The target is UPF0147 protein MTH_1407 from Methanothermobacter thermautotrophicus.

Target sequence: MNINIILYSSRIQQGGLNMSNETFNRVSEILRHIMEDNSVPRNIRRAAEESNEILNNPDEDSTVRASTVISILDEISNDPNIPIHARTLVWEILSELESIRE

Starting minibinder sequence: MRRLVEEFLKKADEAEEEAKRLPPKLQKIVDRGLQISREVIAQIDRRPPEVVAEELEHAVNVLERLAPQLKHRRGVLELIEASKAIIEGLQ

Predicted complex (target, then binder):
């Protein structure tokens, strides 16, 4: 196999949703922080865990994964029980994922 | 500190007005950040200053990452500066 074909294929994979892997890694890190924070209500921690599993599901298109997570987190961002520090993190995730979708 | 909070609130109002000229996706992101930052500032006298500063630093980091994507960003940049002034005053 030609080494140039291998390198080209790697670049195409990286450029599917421009910078999406790096964005998903950053979002996944923030989600793990939320789900491990015992000061965050359990329903919010579960939503973060579910979102992280969705982002890391290789069987779904990355645009679909981002849209699904946006739906979950947008709904919980209106939850009056979410503490302000977690709401800030959810806002950061939403701002990152919205840039991919559009 | 009171003067810094008043300046922050003025810049937040200006950033909110400026954000109305942004595409709806970006306007929504900015408006949510303004809501969060105002809530943090409203609690400035009732919470440990290091917690308030940390929350404001988080908001500043998000706004700084967002600002290059905004065609109308003077208000957001000034809000970032006002937020940093409060953070400095809390240390």
């Amino acid at each position: 196999m030609n080494i140039n074909i291998i390198l080209y294929s790697s670049r195409i994979q990286q450029g599917g949703l421009n910078m999406s892997n790096e964005t998903f890694n950053r979002v996944s890190e923030i989600l793990r922080h939320i789900m491990e924070d015992n000061s965050v209500p359990r329903n919010i921690r579960r939503a973060a865990e579910e979102s992280n599993e969705i982002l890391n599901n290789p069987d779904e298109d990355s645009t679909v994964r981002a849209s699904t997570v946006i739906s979950i987190l947008d709904e919980i961002s209106n939850d009056p029980n979410i503490p302000i520090h977690a709401r800030t993190l959810v806002w950061e995730i939403l701002s990152e994922l919205e840039s991919i979708r559009e | 500190m009171r003067r810094l909070v008043e300046e922050f609130l003025k810049k937040a109002d200006e950033a909110e007005e400026e954000a109305k000229r942004l595409p709806p996706k970006l306007q929504k992101i900015v408006d949510r950040g303004l809501q969060i930052s105002r809530e943090v500032i409203a609690q400035i006298d009732r919470r440990p200053p290091e917690v308030v500063a940390e929350e404001l630093e988080h908001a500043v980091n998000v706004l700084e990452r967002l600002a290059p994507q905004l065609k109308h960003r003077r208000g957001v940049l000034e809000l970032i500066e006002a937020s940093k002034a409060i953070i400095e005053g809390l240390q």

Every binding outcome here rests on the evaluation of a predicted interface, so structures and outcomes alike are computed rather than measured.

For the binder change I36E, predicted binding is greatly weakened relative to the starting design. I36, on helix 2, lies against the target's R87, T88 and W91, and with glutamate there the complex cannot be modelled reliably. Burying a charge in place of a hydrocarbon side chain is probably too costly, even beside an arginine.

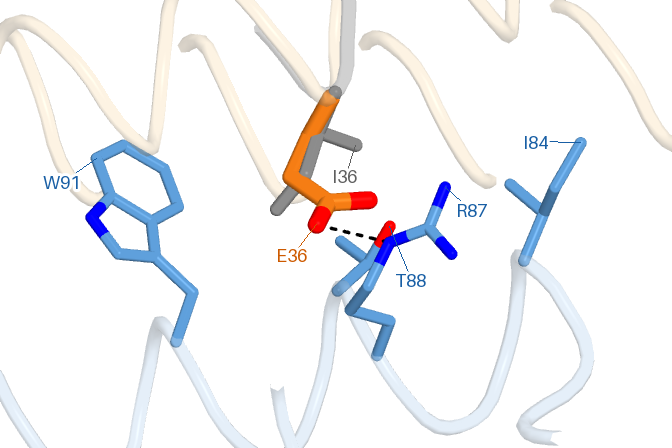
I36E near target I84, R87, T88 and W91, with the old side chain gray, the new one orange and target residues blue. Only one of the repeated predictions is pictured each time, with dashes for its possible hydrogen bonds; some don't hold up in repeat predictions, and the text doesn't count them.

The predicted affinity of the I36D variant, set against the starting design, comes out far behind. Again no dependable binding arrangement emerges. Aspartate brings the same charge on a shorter side chain and is presumably no better at covering target W91.

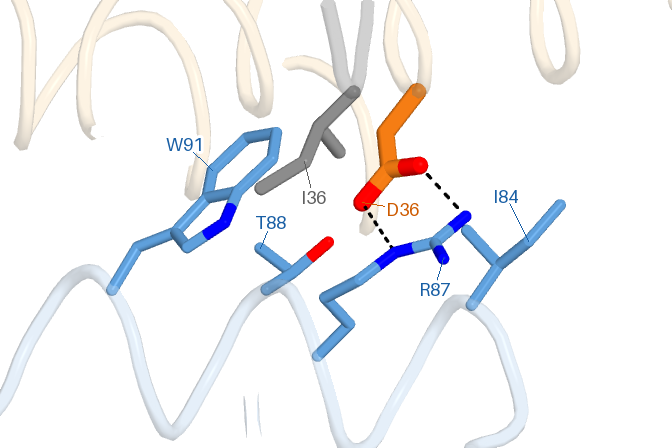
I36D beside target I84, R87, T88 and W91.

The G33S/E39Q variant is predicted to bind far less strongly than the starting design. Originally, binder G33 just grazes target W91, and binder E39 forms a salt bridge with target R87. The variant's placement is uncertain, and crowding by serine cannot be separated from loss of the charge pair.

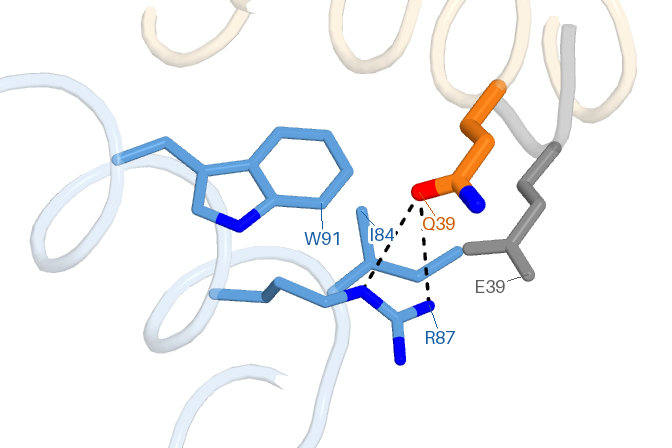
E39Q with target I84, R87 and W91.

Here Q69R is examined, and modelled binding is greatly enhanced by it. On binder helix 3, glutamine only brushes target S99. The longer arginine rests against it and hydrogen bonds to both the side chain and backbone of target S95, which plausibly secures this end of the helix. Binder E55 also gains contact with target I84. This variant becomes the current lead.

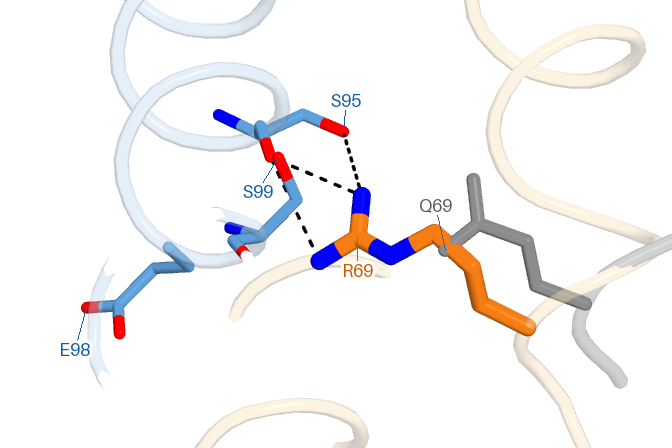
Q69R with target S95, E98 and S99.

The binder carrying K28R underperforms the current lead in predicted binding. This helix 2 position trades its salt bridge with target D74 for one with E98, close to the target's like-charged R101. Despite new contacts elsewhere, binder I36 loses its packing against target R87, and binder E39 and V40 lose theirs against target I84. The trade may unsettle the helix.

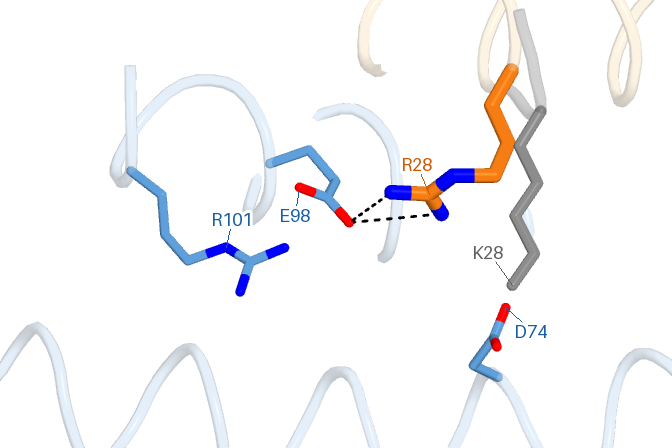
K28R among target D74, E98 and R101.

The G33V/E39Y variant's modelled grip on the target is far looser than the current lead's. No trustworthy complex results. Valine adds bulk where glycine skims target W91, while tyrosine removes the charge that pairs with target R87. Either or both could be responsible.

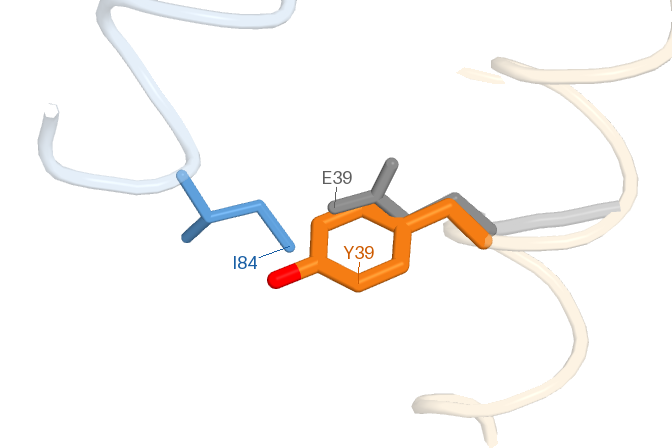
E39Y near target I84, with the old binder laid onto the new pose.

With E55Q, predicted binding is improved relative to the current lead. The contacts do not explain this: the helix 3 side chain now touches target I84 only lightly, and binder V40 loses contact with it. One possibility is that a neutral group is easier to place beside a hydrophobic residue. The change is carried forward.

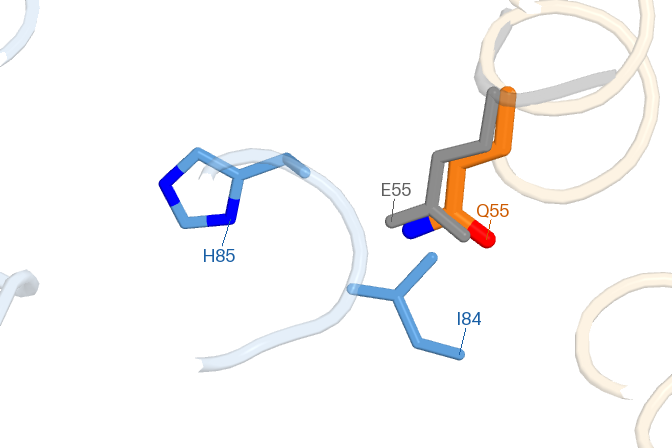
E55Q beside target I84 and H85.

The computed affinity of the I29L/Q55L variant comes out slightly ahead of the current lead's. On helix 2, L29 keeps the backbone hydrogen bond to target W91 and the contacts with S95 and E98, and adds target L94. Binder L55 settles against target I84 and H85, while binder I36 and V40 also pick up I84. Fuller hydrophobic packing may explain the small gain, though neither change is isolated. Both are kept.

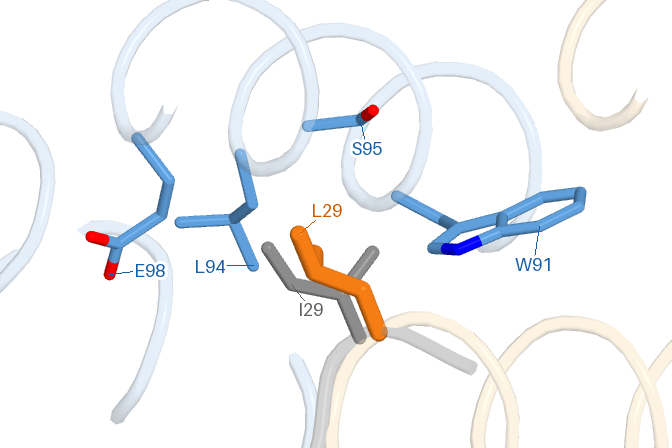
I29L with target W91, L94, S95 and E98.

It seems from the prediction that the K28R/Q43E variant binds about as strongly as the current lead. This time binder R28 reaches target E98 while retaining the bridge to D74, which may be why it is tolerated here. Binder position 43 has no consistent target contact before or after. Neither change is kept.

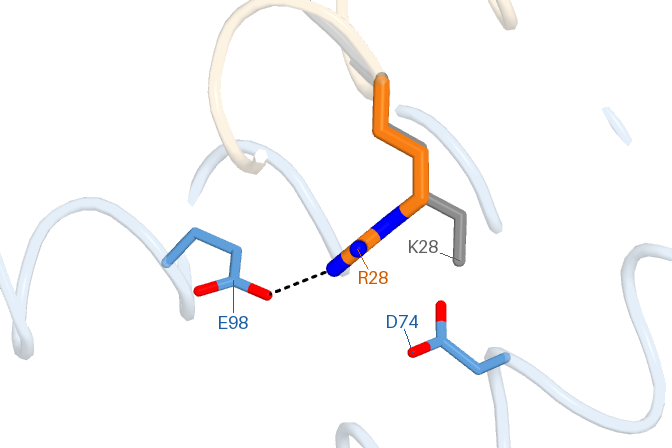
K28R with target D74 and E98.

When L29V/L66S is examined, predicted binding is diminished. The smaller V29 retains the backbone hydrogen bond to target W91 and contact with S95, but no longer reaches L94 or E98. On binder helix 3, S66 replaces a glancing contact with a hydrogen bond to target S95. That bond apparently cannot compensate for shrinking two hydrophobic side chains.

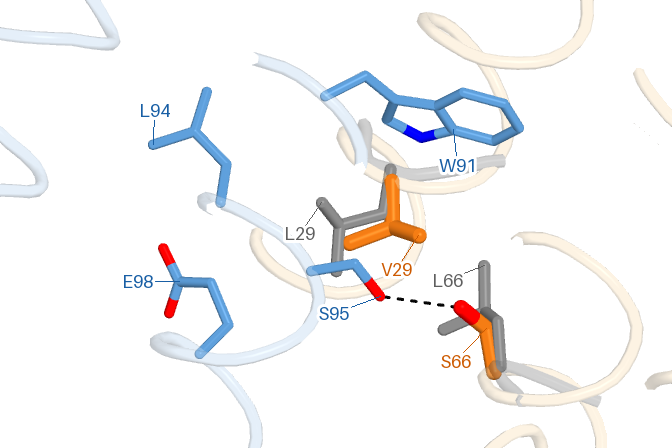
L29V/L66S near target W91, L94, S95 and E98.

Carrying G75K, the binder matches the current lead in modelled binding. Neither glycine nor lysine at this helix 4 position engages the target consistently, so the added charge probably has little to act on. Glycine stays.

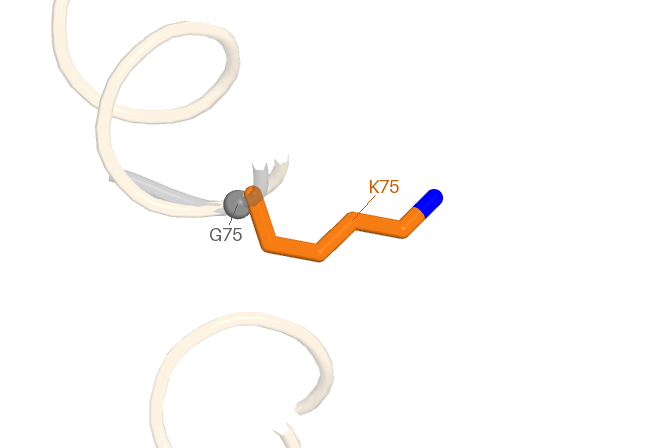
G75K, with no target residue close enough to be drawn.

The I36W variant's predicted grip is far looser than the current lead's. Isoleucine fits among target I84, R87, T88 and W91, whereas the tryptophan variant cannot be placed with confidence. Together with the acidic replacements, this suggests that the site selects for size and shape as well as hydrophobicity.

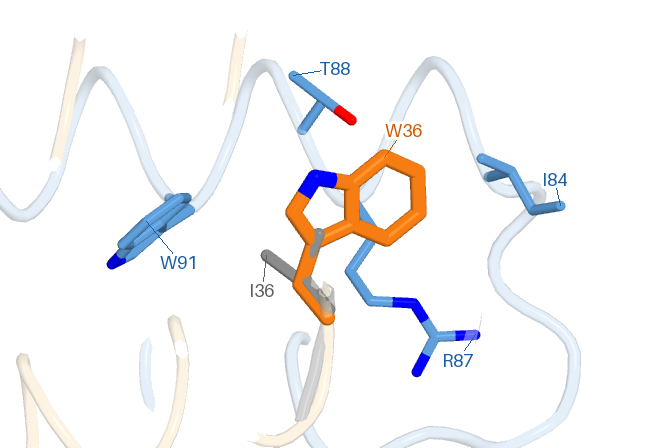
I36W among target I84, R87, T88 and W91, with the old binder laid onto the new pose.

For R65Y, computed binding is probably weakened relative to the current lead. On helix 3, arginine bridges to target E96, although it sits near the target's positive R26. Tyrosine lies against target S95 and E96 without that charge pair, and binder R69 loses its hold on target S95 and S99. These losses may outweigh new packing by binder N61 and L66.

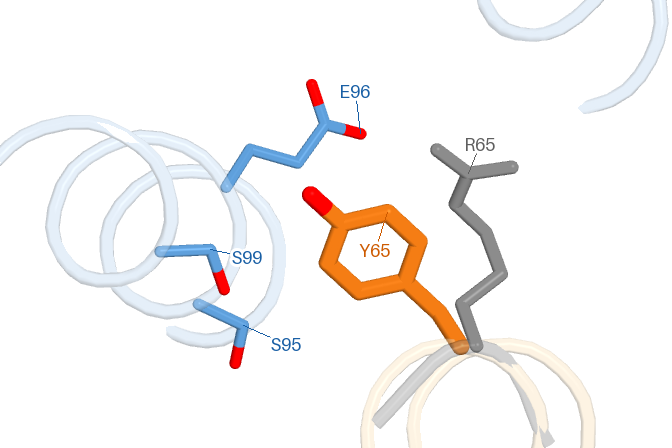
R65Y near target S95, E96 and S99, with the old binder laid onto the new pose.

The predicted affinity of the L29I/L66S variant, set against the current lead, probably comes out behind. Like valine, isoleucine at binder position 29 gives up target L94 and E98, while binder S66 again hydrogen bonds to target S95. Because both variants contain L66S, the decline cannot be assigned to position 29 alone.

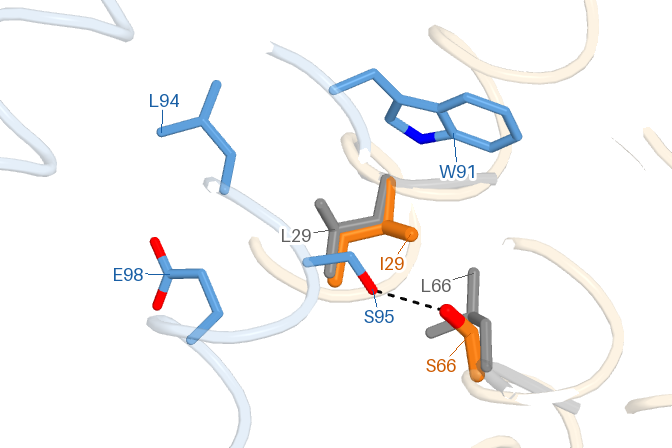
L29I/L66S near target W91, L94, S95 and E98.

The L55M variant is expected to bind about as strongly as the current lead. Methionine only skims target I84 and loses H85, while binder E54 and E57 gain contacts with target M1. Close packing at position 55 seems dispensable, consistent with the earlier glutamine result. Leucine is retained.

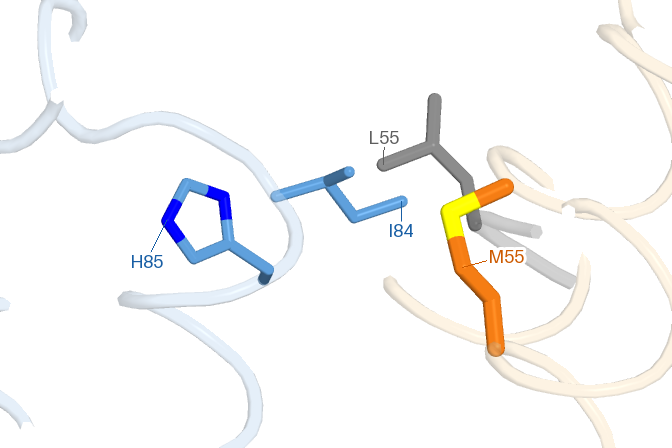
L55M beside target I84 and H85.

Here R32L/H58K is examined, and predicted binding is essentially unaffected. On helix 2, L32 still contacts target W91 but loses L94 and the salt bridge to D74. On helix 3, K58 keeps target T88, loses L89 and turns a hydrogen bond with E92 into a salt bridge. The effects may cancel, or each may be small. Neither change is adopted.

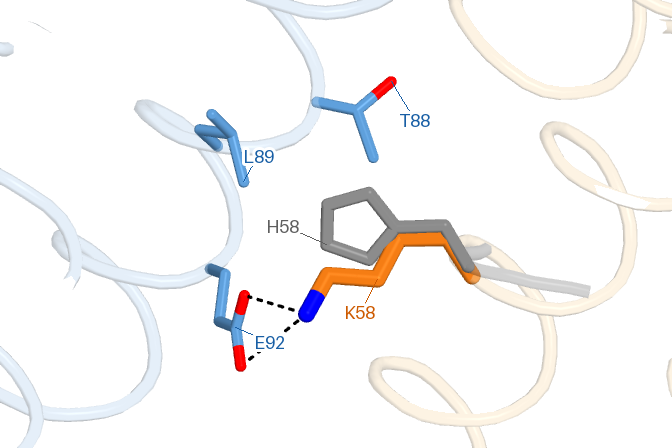
H58K with target T88, L89 and E92.

The binder carrying I36L/E39F falls far short of the current lead in predicted binding. No reliable docking arrangement remains. Leucine alters the branching of the side chain that meets target T88 and W91, and phenylalanine puts a rigid ring in place of the salt bridge to target R87. Their separate contributions are unknown.

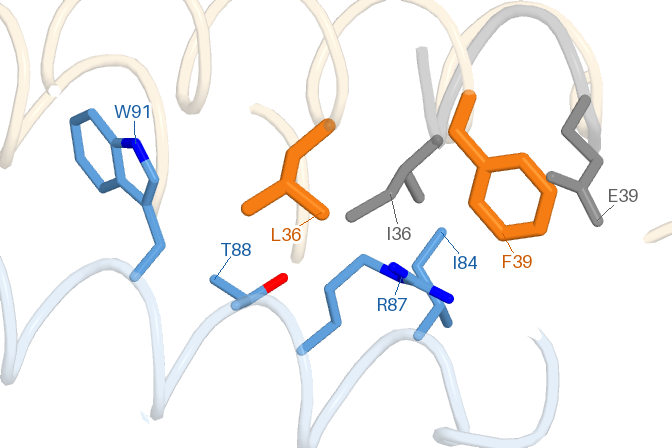
I36L/E39F among target I84, R87, T88 and W91.

The E39M variant's modelled grip is no tighter or looser than the current lead's. Methionine gives up the salt bridge but lies along target I84 and R87. The charge at binder position 39 therefore appears replaceable by flexible packing, so its loss alone is unlikely to explain the earlier double changes there. E39 stays.

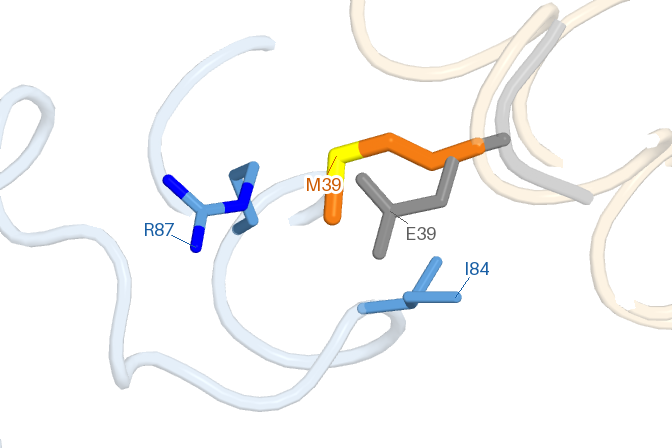
E39M beside target I84 and R87.

The best design overall carries I29L/E55L/Q69R relative to the start and is predicted to bind far better, with a confidently modelled interface.

Final sequence: MRRLVEEFLKKADEAEEEAKRLPPKLQKLVDRGLQISREVIAQIDRRPPEVVAELLEHAVNVLERLAPRLKHRRGVLELIEASKAIIEGLQ

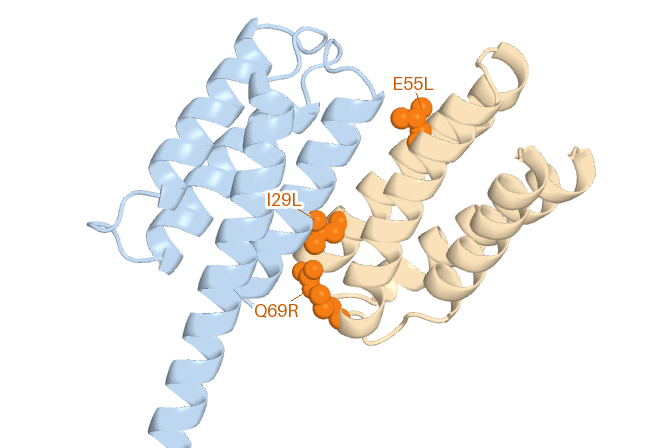
The whole final complex, with the target pale blue, the binder pale orange and the side chains changed by I29L/E55L/Q69R as orange spheres.

The predictions favor a binder whose helices 2 and 3 cover the target surface around I84, T88 and W91 with moderately sized hydrophobic side chains. Isoleucine at binder position 36 is central, accompanied by L29, V40, V62 and L63. An uncharged residue is preferred at binder position 55, while position 39 accepts glutamate or methionine.

Around this core, the predictions favor long, basic side chains. Binder R69, which hydrogen bonds to target S95 and finally also pairs with E102, gives the largest gain. Binder K28 and R32 pair with target D74, and binder R65 with target E96, although R32 can be exchanged as part of R32L/H58K.

The predictions argue against an acid or tryptophan at binder position 36, against diverting position 28 from target D74, and probably against tyrosine at binder position 65. They also disfavor several binder changes tested only in pairs: replacing G33 or I36 together with E39, and replacing L29 with valine, or probably isoleucine, together with L66S.